User: The target is a regulatory LuxR family protein from Pantoea.

Target sequence: MELKSTQGKKVYLTEQELSLSWLFMTGMTVNQIAYQMASPVHVIYYLKQKIMQKVGVRNNSEFILWLIHLRK

Starting minibinder: SIRRVIEGLLSPIPQTEAEAERRLAEVLRAIRASGAPVEELKRHVTDAFLRGMRAARNRREYATVFNLAADAMQEVRRVERARAAQ

Folding the sequences together gives this model.
Amino acid sequence: MELKSTQGKKVYLTEQELSLSWLFMTGMTVNQIAYQMASPVHVIYYLKQKIMQKVGVRNNSEFILWLIHLRK
Amino acid sequence: SIRRVIEGLLSPIPQTEAEAERRLAEVLRAIRASGAPVEELKRHVTDAFLRGMRAARNRREYATVFNLAADAMQEVRRVERARAAQ
Repeated sequence: MELKSTQGKKVYLTEQELSLSWLFMTGMTVNQIAYQMASPVHVIYYLKQKIMQKVGVRNNSEFILWLIHLRK
Repeated sequence: SIRRVIEGLLSPIPQTEAEAERRLAEVLRAIRASGAPVEELKRHVTDAFLRGMRAARNRREYATVFNLAADAMQEVRRVERARAAQ
């Protein structure tokens, strides 16, 4: 799925990346997400970091705000 | 059951704004009326979301799944807060 970064550049999120982002937006912990997606905890941490880098956010608060604005 | 009502939000993915609004309204009413534990409601919404994401085929369907499931989860959070205030 093609989206815009915080800087307005086009970025592509896969189904897995978008699903993971939604789960973080709803307040799930990494452990809860790892269970839900049947993935190791360290993989979930790694994917979160890669998504945040891709979309141009530096911390969880910026990430959540970006996700909220994505709904527009 | 509340599970089936929530599942119906995104199965199949609504193709019009009107159908999406109708289904969302039904789901929100069901969530508000449900006596089910909050964690069960969260699980049902999450399951519906993940199934919707697997079924989605284009940008519009991904956005529909993302947004409708987020709206349902927001209502579950409102129920959670309301129960905590009692």

Expert: Every structure and binding outcome here is a prediction from a modelled interface, not a measurement.

User: What happens on changing the binder's phenylalanine 49 to glutamate?

Expert: Phe49, on helix 3, rests against the target's Ser19 and Trp22. The replacement is computed to be highly unfavorable. No reliable pose emerges, possibly because burying a charge beside Trp22 is costly.

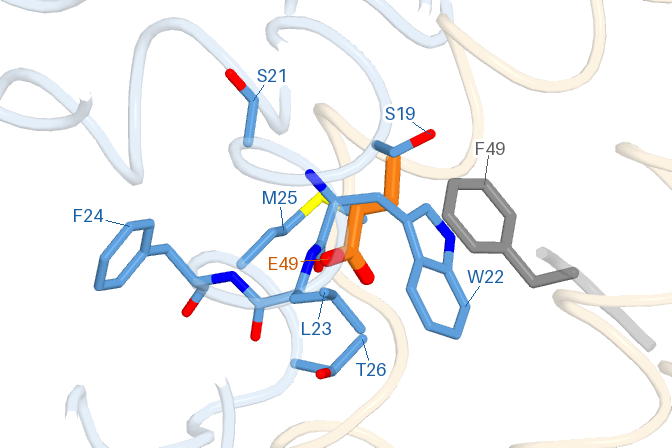
Phenylalanine 49 to glutamate, overlaid on the earlier pose, with the old side chain gray, the new one orange and target residues, including Ser19 and Trp22, blue. The close-ups each come from a single predicted structure, whose polar contacts are dashed; the text counts only contacts that most of the models share.

User: And leucine 50 to serine?

Expert: Leu50, also on helix 3, touches the target's Gln36. The modelled interaction gets much weaker. Serine makes no lasting contact and is probably too short to cover that surface.

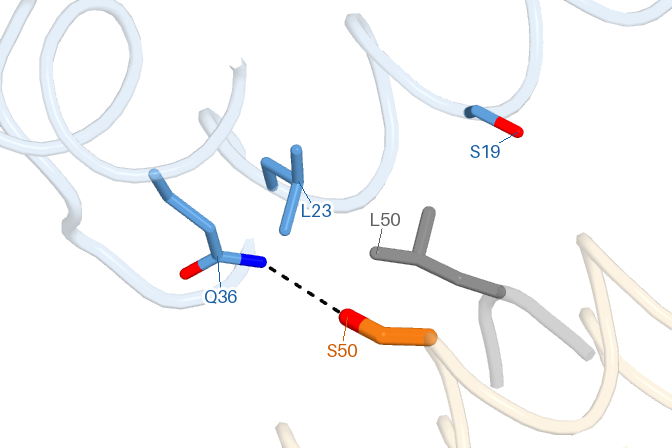
Leucine 50 to serine, near target Ser19, Leu23 and Gln36.

User: What about phenylalanine 66 to tryptophan?

Expert: Phe66, on helix 4, contacts target Leu18, Trp22, Met25 and Arg71, with a backbone hydrogen bond to Trp22. The modelled interface improves, and this mutant becomes the incumbent, the design that subsequent replacements build on. Trp66 trades Arg71 for target Ser21, Leu67 and Leu70 and keeps the rest, though binder Val45 loses its packing against Trp22. The larger ring likely fills this mostly hydrophobic pocket better.

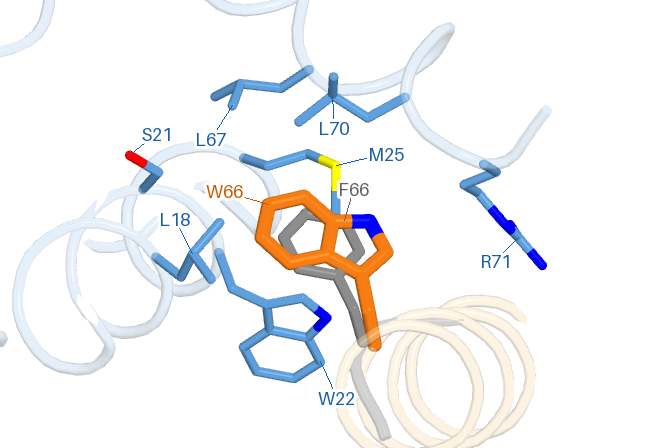
Phenylalanine 66 to tryptophan, among target Leu18, Trp22, Met25, Leu67 and Leu70.

User: Methionine 53 to valine, together with aspartate 71 to leucine?

Expert: Met53, on helix 3, lies against target Glu15 and Leu18, while Asp71, on helix 4, forms a salt bridge with target Arg71. The modelled interface deteriorates sharply. Val53 reaches only Leu18, and Leu71 just grazes Arg71. Lost reach and lost charge pairing could both contribute.

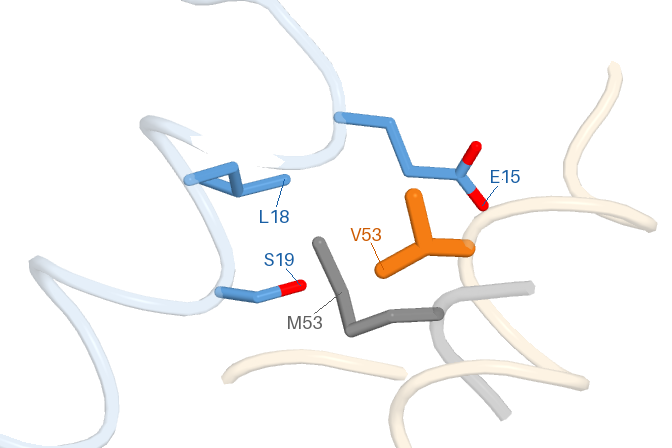
Methionine 53 to valine, beside target Glu15, Leu18 and Ser19.

User: How does phenylalanine 49 to alanine fare?

Expert: Removing the ring that meets target Ser19 and Trp22 is computed to be unfavorable. Ala49 retains only Trp22, and binder Met53 shifts from target Leu18 to Ser19 and Trp22, perhaps moving into the vacated space.

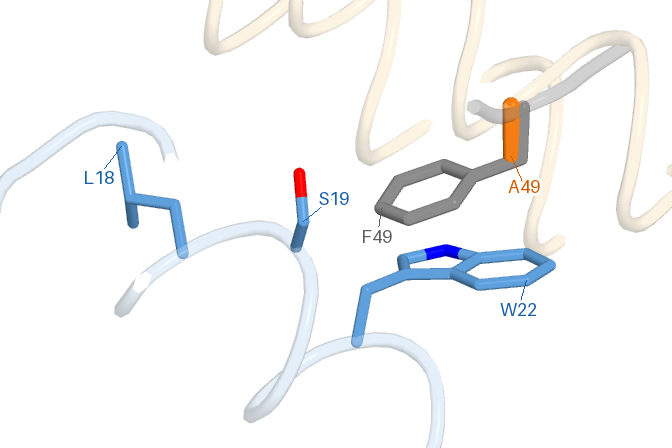
Phenylalanine 49 to alanine, with target Leu18, Ser19 and Trp22.

User: And phenylalanine 49 to isoleucine?

Expert: The same contacts with target Ser19 and Trp22 are involved. The modelled interaction gets far weaker, and no dependable pose is found. Hydrophobicity alone seems insufficient here.

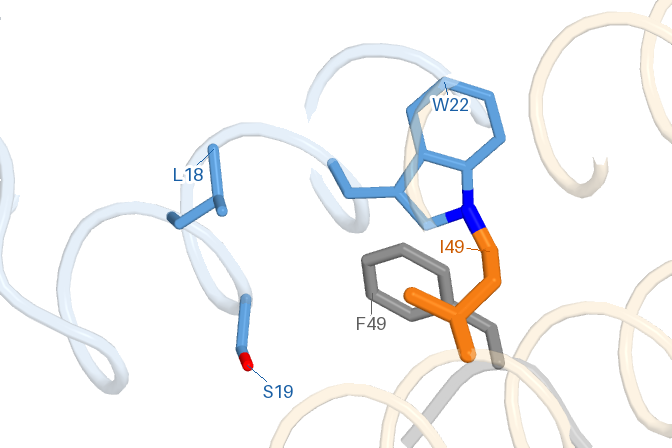
Phenylalanine 49 to isoleucine, near target Leu18, Ser19 and Trp22.

User: What of tyrosine 62 to arginine with asparagine 67 to aspartate?

Expert: On helix 4, Tyr62 covers target Met1, Glu15 and Leu18, and Asn67 meets target Arg71 through packing and a backbone hydrogen bond. The modelled interface deteriorates. Arg62 only brushes Leu18, as Asp67 does Arg71. Binder Trp66 gains target Met1, but binder Arg59 loses its hydrogen bond to target Glu2. Reduced packing may be responsible, though neither replacement is isolated.

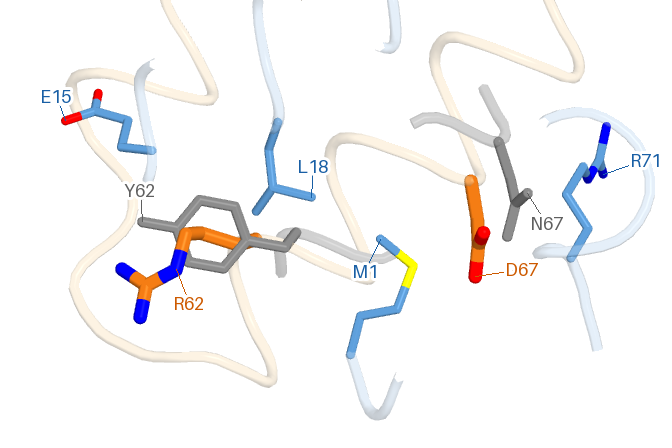
Tyrosine 62 to arginine and asparagine 67 to aspartate, with target Met1, Glu15, Leu18 and Arg71.

User: Tryptophan 66 to valine?

Expert: Trp66 occupies the pocket around target Leu18, Trp22 and Met25. This mutant is computed to be strongly unfavorable. It has no trustworthy pose, plausibly because valine leaves much of the pocket empty.

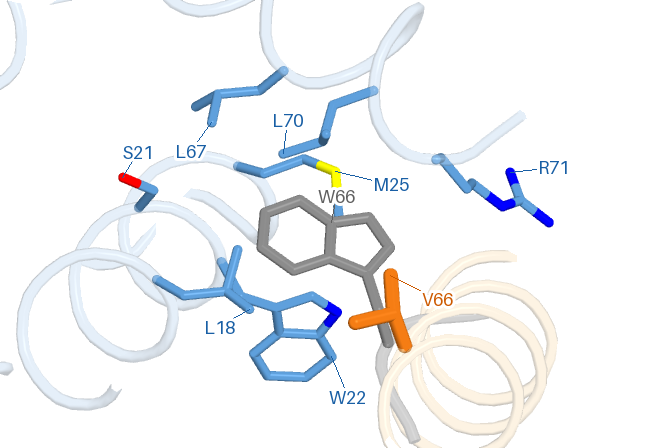
Tryptophan 66 to valine, among target Leu18, Trp22, Met25, Leu67 and Leu70.

User: What about leucine 50 to lysine plus arginine 59 to histidine?

Expert: Leu50 touches target Gln36. Arg59, on helix 4, rests on target Met1 and hydrogen bonds to the backbone of target Glu2. The modelled interaction gets much weaker. Lys50 skims target Leu23 and Gln36, and His59 touches Glu2 without the bond, although binder Val45 regains target Trp22. Either replacement could account for the decline.

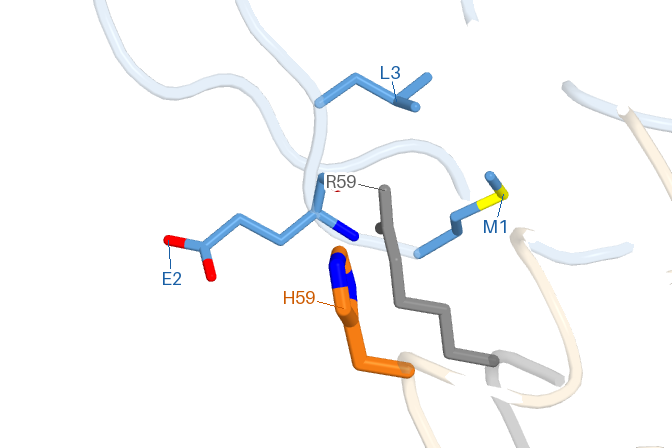
Arginine 59 to histidine, beside target Met1, Glu2 and Leu3.

User: And arginine 59 to aspartate?

Expert: Arg59 again starts against target Met1 and the Glu2 backbone. The modelled interaction gets stronger, so Asp59 joins Trp66 in the incumbent. Aspartate makes the same contacts, which leaves the gain unexplained.

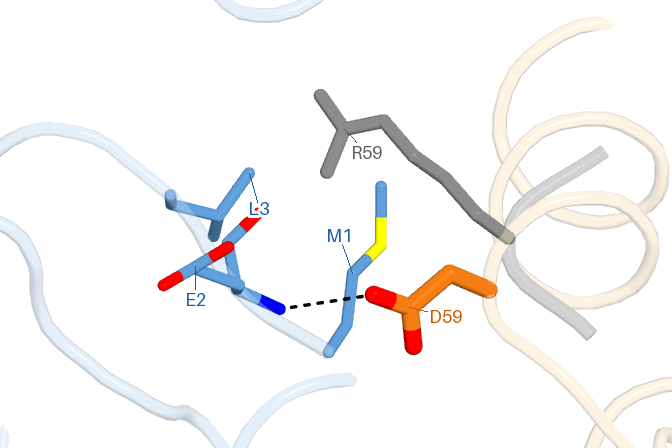
Arginine 59 to aspartate, beside target Met1, Glu2 and Leu3.

User: What does glutamine 74 to aspartate do?

Expert: Gln74, on helix 4, hardly reaches target Arg71. The modelled interface is about as good as before, and the incumbent stays. Asp74 forms a salt bridge with Arg71, which may add little because binder Asp71 already pairs with it.

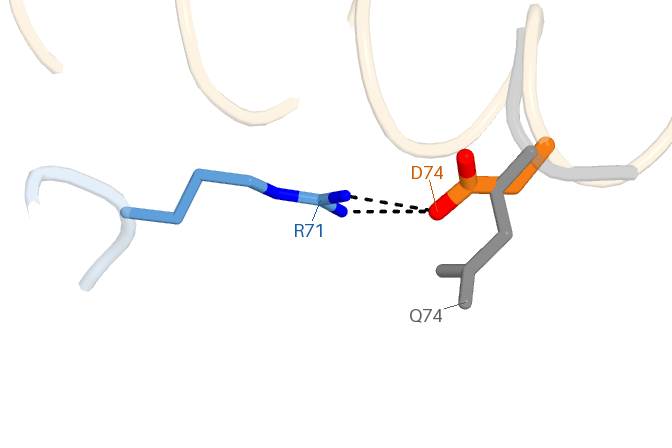
Glutamine 74 to aspartate, with target Arg71.

User: Methionine 53 to asparagine with tryptophan 66 to glutamine?

Expert: Met53 contacts target Glu15 and Leu18, and Trp66 fills the pocket beside target Trp22. The modelled interface deteriorates severely, leaving no reliable pose. Smaller, polar amides probably suit this largely hydrophobic surface poorly, but their effects cannot be separated.

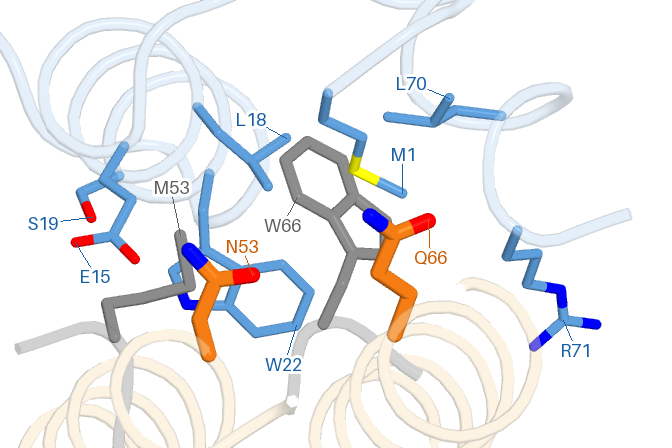
Methionine 53 to asparagine and tryptophan 66 to glutamine, near target Glu15, Leu18 and Trp22.

User: How about aspartate 59 to glutamate?

Expert: Asp59 touches target Met1 and bonds to the Glu2 backbone. The replacement is computed to be unfavorable. Glu59 keeps these contacts, while binder Ala70 loses target Arg71. Since the charge is unchanged, side-chain length may matter.

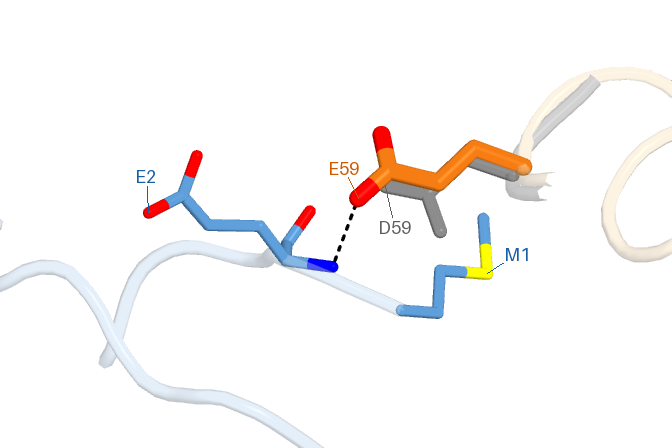
Aspartate 59 to glutamate, with target Met1 and Glu2.

User: Phenylalanine 49 to tyrosine?

Expert: With a hydroxyl added to the ring facing target Ser19 and Trp22, the modelled interaction gets far weaker. Tyr49 keeps those partners and hydrogen bonds to the backbone of target Leu18, but binder Leu50 and Met53 lose target Gln36 and Glu15, respectively. Accommodating the hydroxyl may displace helix 3.

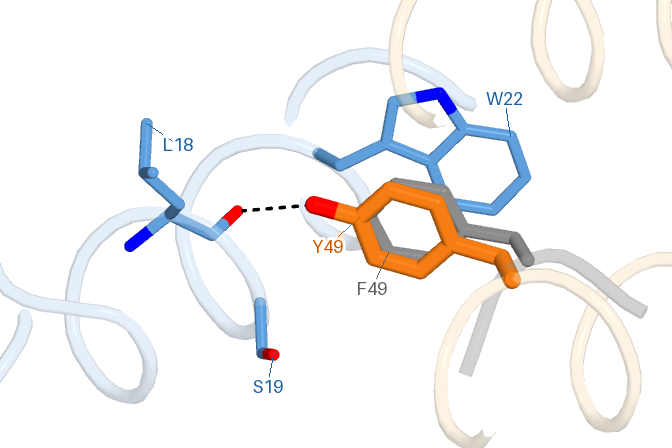
Phenylalanine 49 to tyrosine, with target Leu18, Ser19 and Trp22.

User: And phenylalanine 49 to valine?

Expert: Exchanging the ring against target Ser19 and Trp22 for valine is computed to be roughly neutral, so Phe49 stays. Val49 touches Trp22, as binder Val45 and Thr46 now do, the latter adding a hydrogen bond. Binder Leu50 loses target Gln36, Met53 loses target Glu15, and Trp66 loses its backbone bond to Trp22. Gains may offset losses, but the contacts do not explain why isoleucine behaves so differently.

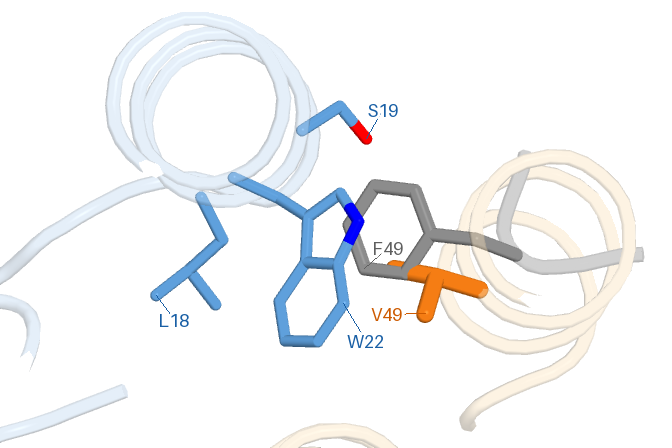
Phenylalanine 49 to valine, with target Leu18, Ser19 and Trp22.

User: What about valine 45 to isoleucine?

Expert: Val45, on helix 3, only grazes target Trp22. The modelled interaction is essentially unchanged, and the incumbent stands. Ile45 makes equally marginal contact, suggesting a peripheral position.

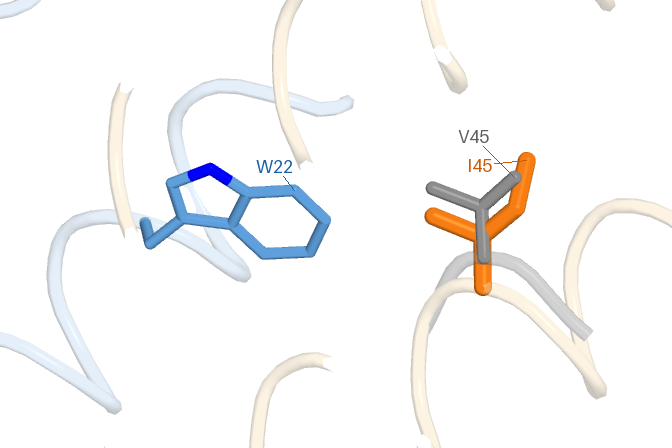
Valine 45 to isoleucine, near target Trp22.

User: Phenylalanine 49 to glutamate combined with alanine 69 to aspartate?

Expert: Phe49 meets target Ser19 and Trp22, and Ala69, on helix 4, also lies against Trp22. The pair is computed to be very unfavorable, with no credible pose. Charges likely fit badly around that ring, but Glu49 alone is already damaging in the starting design, so Asp69's share is unknown.

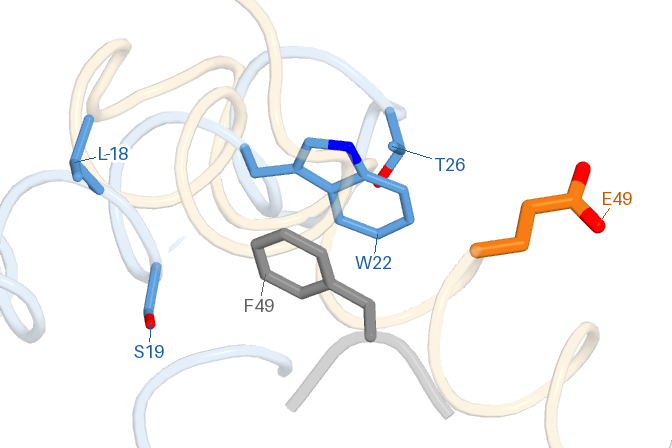
Phenylalanine 49 to glutamate, overlaid on the earlier pose, with target Leu18, Ser19, Trp22 and Thr26.

User: And arginine 43 to glutamine with threonine 46 to valine?

Expert: On helix 3, Arg43 has no consistent target contact, and Thr46 lightly brushes target Trp22, Leu23 and Gln36. The modelled interface improves, and the incumbent takes both replacements. Gln43 hydrogen bonds to Gln36, and Val46 nestles against target Leu23, Met28 and Gln36, while binder Met73 loses target Thr26. The new bond, the hydrophobic packing or both may supply the gain.

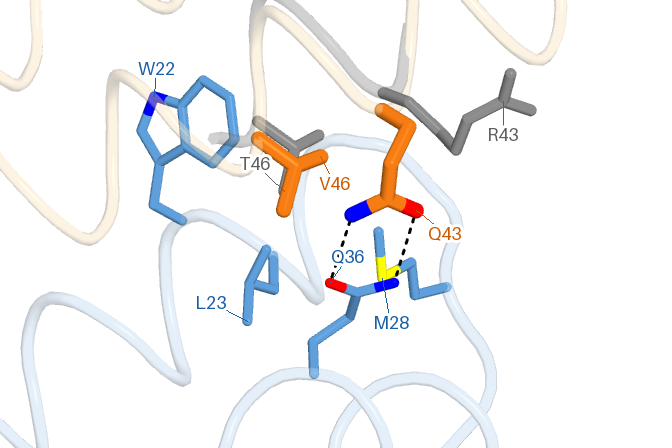
Arginine 43 to glutamine and threonine 46 to valine, with target Trp22, Leu23, Met28 and Gln36.

User: Which design ranks highest, and what does this target want from a binder?

Expert: The best carries Gln43, Val46, Asp59 and Trp66, and its predicted interaction is far stronger than the starting design's: SIRRVIEGLLSPIPQTEAEAERRLAEVLRAIRASGAPVEELKQHVVDAFLRGMRAARNDREYATVWNLAADAMQEVRRVERARAAQ

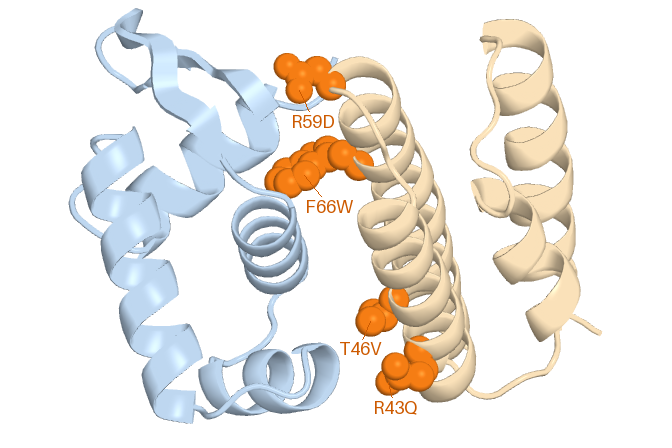
The final complex, with the target pale blue, the binder pale orange and side chains differing from the start as orange spheres.

The predictions favor a hydrophobic core around target Leu18 and Trp22. On the binder, that means a large aromatic at 66, preferably tryptophan, and phenylalanine at 49, where valine is also tolerated. Leu50 is preferred over serine. Met53, Tyr62 and Ala69 line the same core, though they are only changed in pairs.

Around the edges, the predictions favor a short aspartate at 59 by the target's Met1 and Glu2, and polar Gln43 together with nonpolar Val46 near target Gln36. Binder Asp71 pairs with target Arg71, and another acid at 74 adds no clear benefit. The predictions argue against glutamate, alanine, isoleucine or tyrosine at 49, a small side chain at 66, and putting charged or small polar residues in the core.